The target was ribosome-binding factor A from Eubacteriales, with the sequence: MPKTLRSGRLNEEIMREVSDIVKNGMKDPRISQMTSVLRAEVTRDLSFAKVYVSVYGDEAARKDTLEALVAARGYIRSELAKRLSLRRVPALIFVMDDSIEYAIHMSKLIDDVIQDDQHEEE

The starting binder was a nanobody, numbered sequentially along its chain: QVQLQESGGGLVQPGGSLRLSCAASGSLSPVNVMGWYRQTPGNQRELVATIDDLDIPYYADSLKGRFTISRENAENTVYLQMNSLKPEDTAIYYCKYSGFDRNYRELAYWGQGTQVTVSS

Modelled complex:
């Protein structure tokens, strides 16, 4: 199995597990309930993993969420290591990405309009 | 930009010990990894050990617990304690710093290397 394919699968596994840890494994009130983990990019040698997050809300909500995630890097790494059985646990870098938040918002608005049109037609 | 200052290499008899140190200065990122690689003539640099800003180490499997990496974060200095040295450990040892810039792009810096020679 090529290493590039394994790296792509690891990126997706990290994204899913960090998303679950943040959503269900943390009780820090600074973390907005409107937080999404969009993707992860792990380096080839497993030194770093960039975790891209989006927070729907004002600048205070985004700042508070980022601060909480950064403060919890050790906890999140420990949980990630347990879930993925990694021999090397990458250092986590949280990156705030507002452009994906906007795209998700517009997609939801389009879906709502399409559903209304379907109900109104006979 | 990051500067690395290495020390601690030298000549030692088999079974002996050396402690390498590497101090990093300059524009350091909060999340970073420092470590040691070694190189023999005609070969590529091989990983020895790394340690990140949360003091979590990683070792190459070939070292079998003879080397210990540690970190002093207040001074951004890493240490490699090398025990039970063998002639096979003879190499140039390079400190490496890996971090990121404000655009989250990975940056790496290397020291100039320090010679470790294990000979009877």
């Amino acid at each position: 199995m090529p290493k590039t394919l394994r790296s792509g699968r690891l990126n997706e596994e990290i994204m899913r597990e960090v998303s679950d840890i943040v959503k269900n494994g943390m009780k820090d009130p600074r973390i907005s309930q409107m937080t999404s983990v969009l993707r992860a990019e792990v380096t080839r040698d497993l030194s770093f993993a960039k975790v891209y997050v989006s927070v729907y809300g004002d600048e205070a909500a985004r700042k508070d969420t980022l601060e909480a995630l950064v403060a919890a890097r050790g906890y999140i790494r420990s949980e990630l290591a347990k879930r993925l059985s990694l021999r090397r646990v990458p250092a986590l870098i949280f990156v705030m990405d507002d452009s994906i938040e906007y795209a998700i918002h517009m997609s939801k608005l389009i879906d709502d309009v399409i559903q209304d049109d379907q109900h109104e037609e006979e | 930009q990051v500067q690395l200052q290495e020390s601690g290499g030298g000549l030692v008899q088999p079974g002996g010990s050396l402690r390498l140190s590497c101090a990093a200065s300059g524009s350091l990122s909060p999340v970073n990894v420092m470590g040691w690689y070694r190189q023999t003539p005609g070969n590529q640099r091989e990983l020895v050990a790394t340690i990140d800003d949360l003091d979590i180490p990683y070792y190459a499997d070939s070292l079998k617990g003879r080397f210990t990496i540690s970190r002093e974060n207040a001074e951004n200095t890493v240490y490699l304690q090398m025990n039970s040295l063998k002639p096979e450990d003879t190499a140039i040892y390079y400190c490496k710093y890996s971090g990121f810039d404000r655009n989250y792009r990975e940056l790496a810096y290397w020291g100039q290397g320090t010679q470790v020679t294990v000979s009877s």

Every structure described here was computed, and every statement about binding is a prediction drawn from a modelled interface rather than a measurement.

Once L54E was made in CDR2, the binder was predicted to grip the target more tightly than the starting design did. The leucine had only rested against target R73. The glutamate kept that contact and added a salt bridge to target R77 and a hydrogen bond to the backbone of G74. An acidic side chain apparently suited this arginine-bearing helix, and the mutant became the reference.

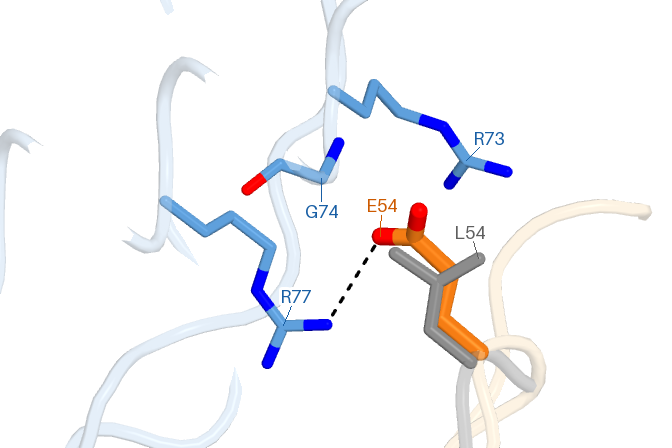
L54E beside target R73, G74 and R77, with the old side chain in gray, the new one in orange and target residues in blue. Here and below, any dashes link polar atoms that lie close in one sampled model; the text follows the consensus of the predictions, so the two can differ.

The D53F and Y58N mutant, set against the reference, was a far weaker binder in prediction. Binder D53 had formed a salt bridge with target R73, while Y58 had lain against target R88 and hydrogen-bonded to R87. The mutant could not be placed reliably, so its contacts were unknown and neither edit could be singled out. Both were discarded.

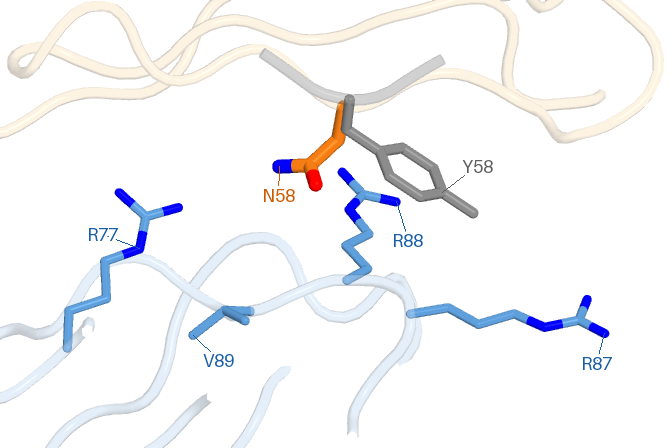
Y58N with target R77, R87, R88 and V89.

For Y58L, the computed consequence for complex formation was a large loss. Leucine still touched target R88 but could not hydrogen-bond to R87. Binder T50 also lost its packing against R88, and a new salt bridge from binder D61 to R87 did not compensate. The broad ring and polar tip of tyrosine probably suited these arginines better than an aliphatic group, and Y58 was retained.

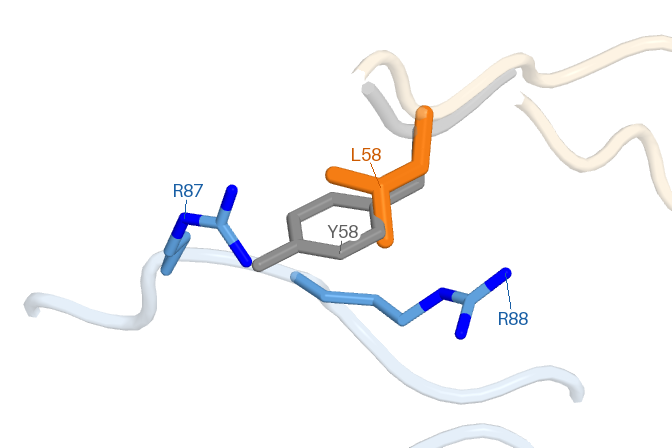
Y58L with target R87 and R88.

With D52S in place, the reference was expected to remain much the better binder. The salt bridge from binder D52 to target R77 became a hydrogen bond, and binder Y58 lost its bond to target R87. Because serine still reached R77, the result suggested that the negative charge mattered beyond simple polarity.

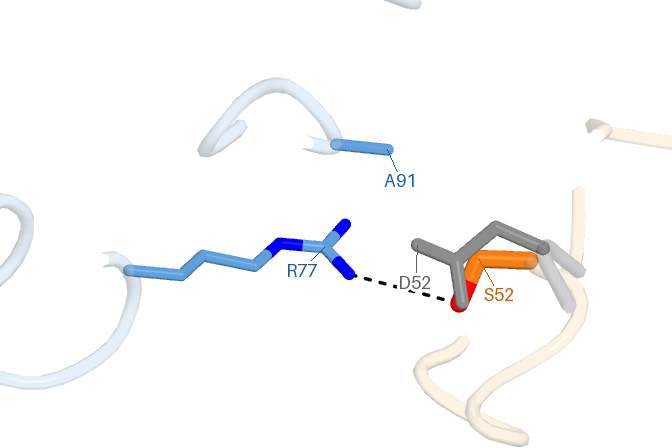
D52S with target R77 and A91.

Once E54L and Y58D were made together, the modelled grip was far looser than that of the reference. Leucine at binder position 54 stayed against target R73 but gave up the bonds to G74 and R77. Aspartate at 58 kept touching target R88 and gained a salt bridge to it, but lost the hydrogen bond to R87, and the binder shifted on the target. The new charge pair did not rescue the combination, which was dropped.

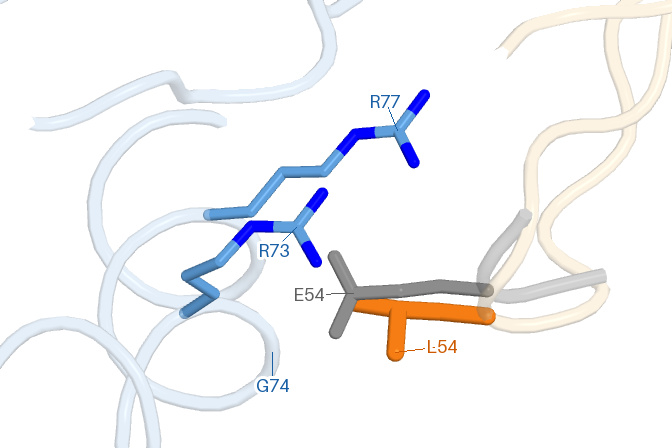
E54L with target R73, G74 and R77.

Compared with the reference, the CDR3 mutant S98W was predicted to be a much weaker binder. Tryptophan lay against target F48, as serine had, while binder T50 lost its packing against target R88. These contacts did not explain so large an effect. A rigid, mostly nonpolar ring may have fitted poorly beside the polar target residues T43, D45 and S47.

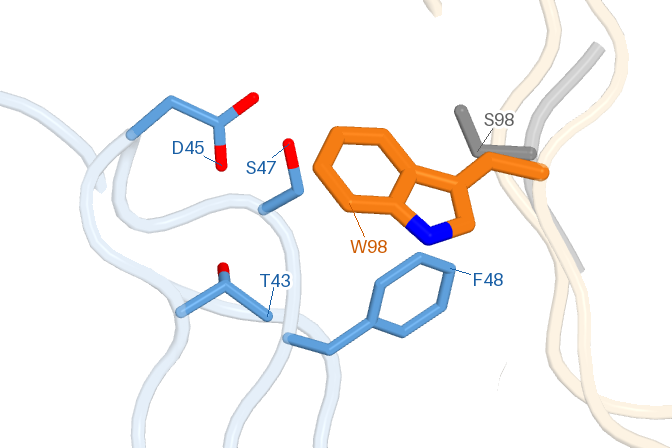
S98W with target T43, D45, S47 and F48.

The predicted effect of Y104S on complex formation was a loss. The hydrogen bond from this residue's backbone to target K50 survived, but serine no longer covered target I93 and V95, and binder T50 again lost its packing on target R88. The tyrosine ring had probably contributed by burying the hydrophobic surface of that strand, and it was kept.

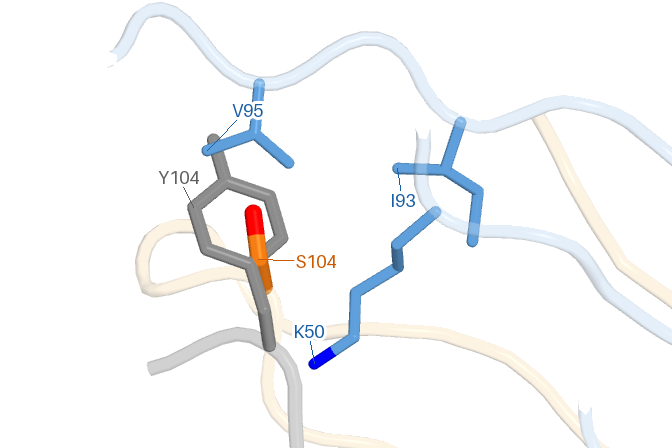
Y104S with target K50, I93 and V95.

When F100L and Y104K were combined, the reference remained the better binder in the model. Binder F100 had touched target F48, K50 and I93, whereas leucine reached only I93. Lysine at 104 preserved the backbone bond to target K50 but lost I93 and V95. Both edits thus thinned the packing over the target's strands, although their shares of the loss could not be separated.

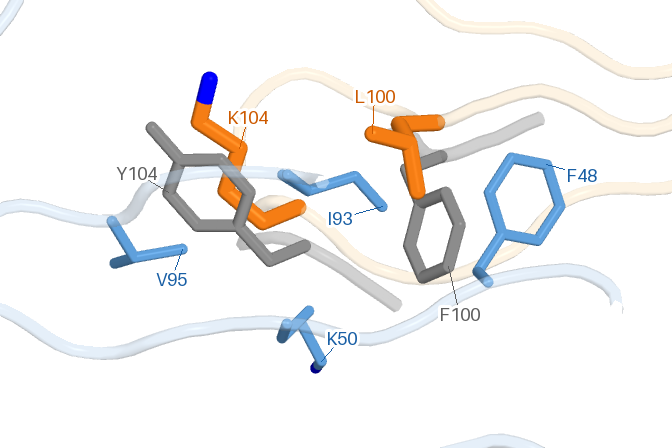
Y104K and F100L with target F48, K50, I93 and V95.

Once V31Y was made in CDR1, the binder was expected to hold the target more loosely than the reference did. Valine had sat against target F48 and I93, while tyrosine kept I93 and exchanged F48 for R73. Packing was also lost between binder S98 and target F48, and between binder T50 and target R88. The larger residue seemed to disturb a close fit around F48.

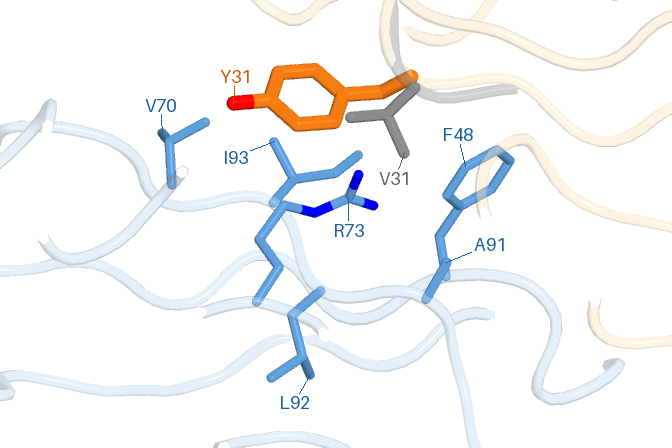
V31Y with target F48, V70, R73, A91, L92 and I93.

The D55G mutant, set against the reference, was computed to be a roughly equivalent binder. Neither aspartate nor glycine made a lasting contact with the target from this CDR2 position. Acidic residues in the loop therefore appeared useful only where they met a partner. The edit was not carried forward.

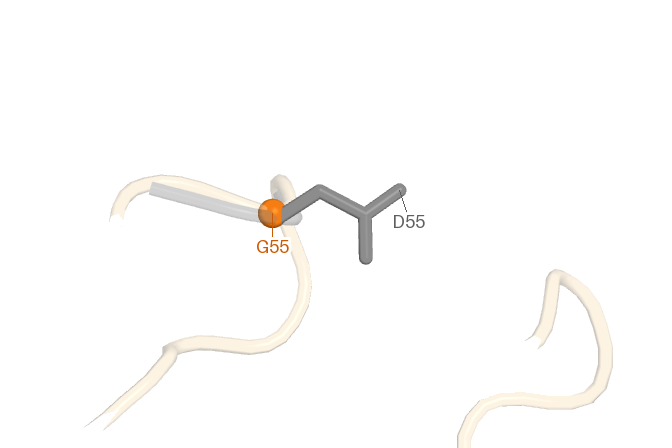
D55G, with no target residue near enough to be drawn.

For Y58T together with F100L, the predicted consequence was a large loss in binding. The pair removed two aromatic rings, one that had met target R87 and R88 and another that had covered target F48, K50 and I93. No dependable pose emerged, so weakening at both patches was only a plausible explanation, and the reference stood.

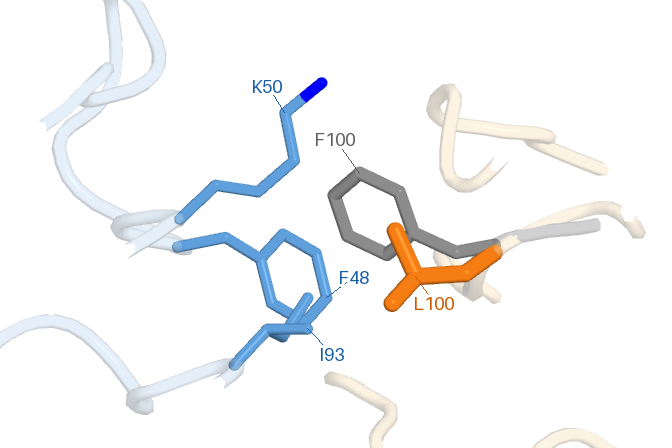
F100L, laid onto the reference pose, with target F48, K50 and I93.

With D52Q and E54Y introduced, the reference was predicted to be by far the better binder. Both original binder residues had formed salt bridges with target R77, and both replacements were neutral. Loss of that charge pairing was a likely cause, but the mutant's placement was too uncertain to show any new contacts.

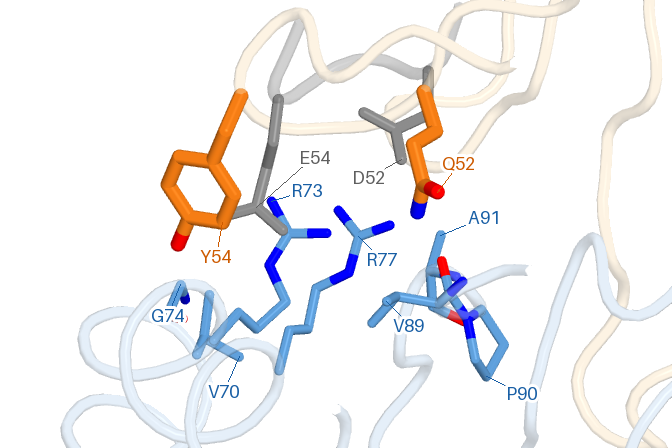
E54Y and D52Q, laid onto the reference pose, with target residues including R73, G74 and R77.

Once N32W in CDR1 and S98R in CDR3 were made, the binder was predicted to grip the target more tightly than the reference did. Binder position 32 only grazed target F48, before and after. Arginine at 98 stayed against F48 and added a salt bridge to target D45 and a hydrogen bond to S47, although it came near the like charge of target R88 and binder T50 lost its packing there. The new polar bonds offered the likeliest explanation, but neither edit was tested alone. Both were carried forward in the new reference.

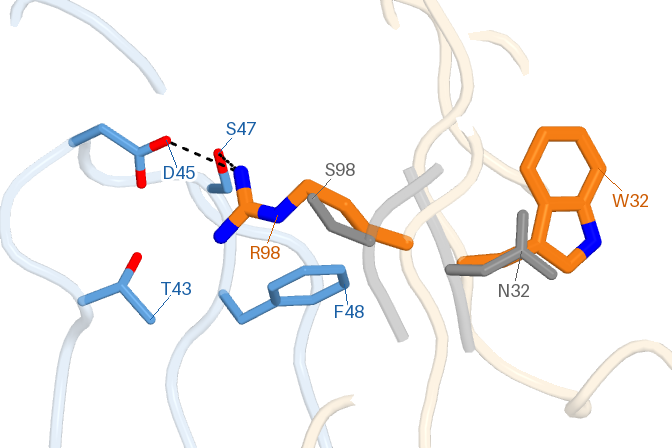
S98R and N32W with target T43, D45, S47 and F48.

Against this reference, the D53E and F100S mutant was a far weaker binder in prediction. The first edit lengthened the acid that had paired with target R73, and the second removed the ring lying across target F48, K50 and I93. The complex could not be modelled with confidence, so it remained unclear whether altered reach, lost packing or both were responsible.

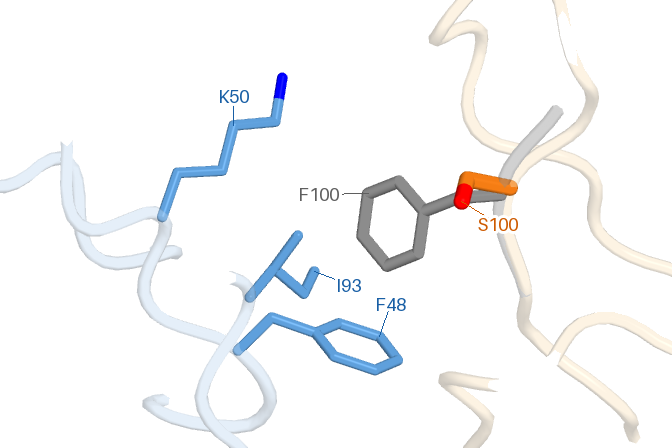
F100S, laid onto the reference pose, with target F48, K50 and I93.

The computed consequence of D52E with R98L was a large loss in complex formation. Leucine could not reproduce the bonds from binder R98 to target D45 and S47, while glutamate kept the charge that had paired with target R77 but carried it on a longer side chain. Either change might have hurt, and no trustworthy pose was available to distinguish them. Neither was kept.

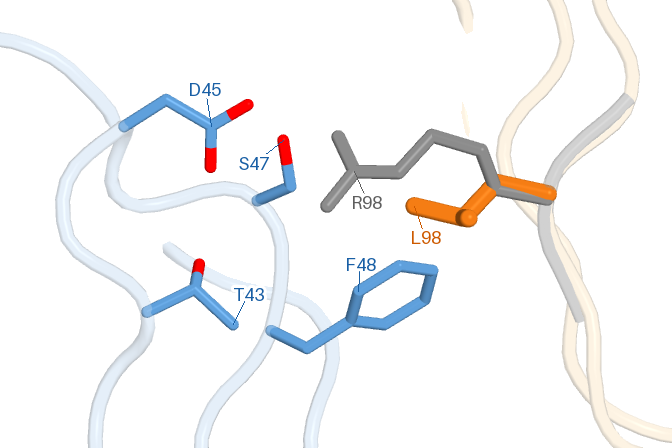
R98L, laid onto the reference pose, with target T43, D45, S47 and F48.

With E54R in place, the reference was expected to stay the better binder. In that reference, binder E54 formed salt bridges with both target R73 and R77 and bonded to the backbone of G74. Arginine kept only the packing against R73 and put a positive charge next to it, while binder F100 lost contact with target K50. Together with the leucine comparison, this pointed to a preference for negative charge at 54.

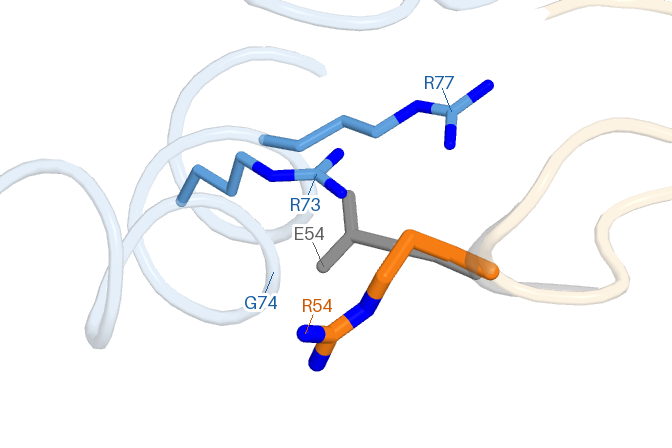
E54R with target R73, G74 and R77.

Once E106S was made in CDR3, the modelled grip was looser than that of the reference. The glutamate had leaned against target F48, whereas serine made no persistent contact. Since no salt bridge was involved, the reach of the longer side chain may have mattered more than its charge.

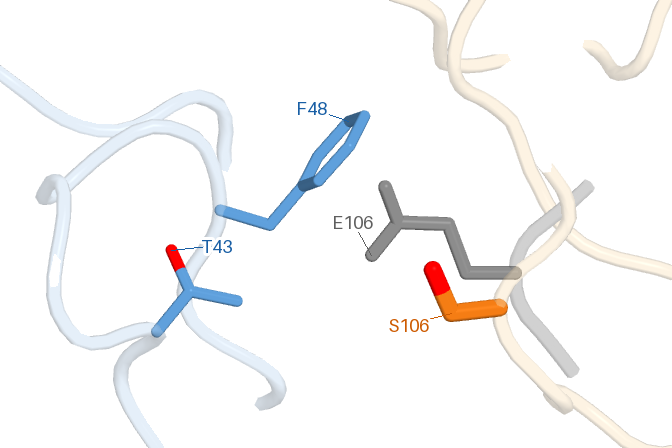
E106S with target T43 and F48.

The CDR2 mutant I56V, set against the reference, was predicted to bind about equally well. Both branched side chains rested against target R77, so the extra carbon of isoleucine appeared dispensable. The reference was left unchanged.

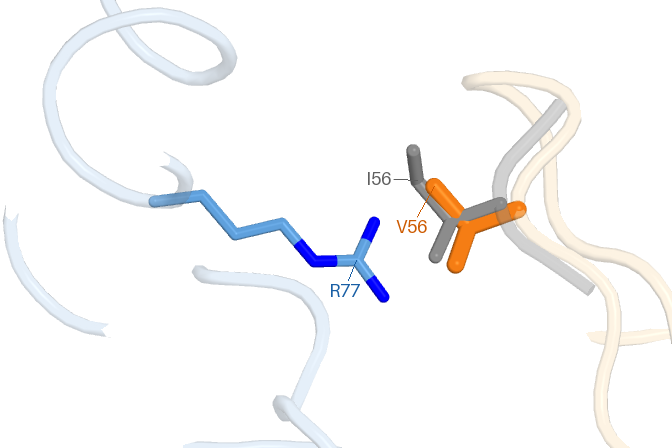
I56V with target R77.

The best design overall carried N32W, L54E and S98R, had a confidently modelled interface, and was predicted to bind better than the starting nanobody. Its sequence was: QVQLQESGGGLVQPGGSLRLSCAASGSLSPVWVMGWYRQTPGNQRELVATIDDEDIPYYADSLKGRFTISRENAENTVYLQMNSLKPEDTAIYYCKYRGFDRNYRELAYWGQGTQVTVSS

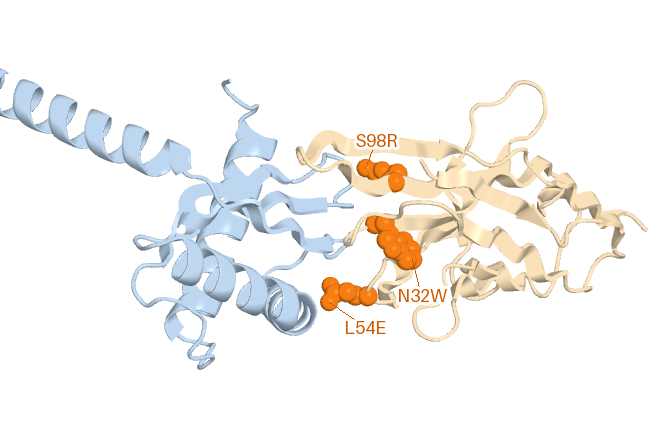
The whole final complex, with the target in pale blue, the binder in pale orange and the side chains that differ from the start as orange spheres.

Taken together, the predictions favored a binder that met the target's helical R73 and R77 with acidic CDR2 residues, namely D52, D53 and E54, supported by isoleucine or valine at 56. Beside target R88 they favored tyrosine at binder position 58, with binder T50 supplying a hydrogen bond. The strand surface formed by target F48, I93 and V95 was best covered by the binder's compact V31 and V33, its aromatic F100 and Y104, and the long side chain of E106. Arginine at binder position 98, introduced alongside W32, reached target D45 and S47.

The predictions disfavored removing the charge at binder position 52, neutralizing or reversing it at 54, replacing the aromatic residues at 58 and 104, shortening 106, and placing a large ring at 31 or 98. Replacements of D53 and F100 also fared poorly, though they were tested only in pairs with other edits. Position 55, which made no lasting contact with the target, accepted glycine with little predicted effect.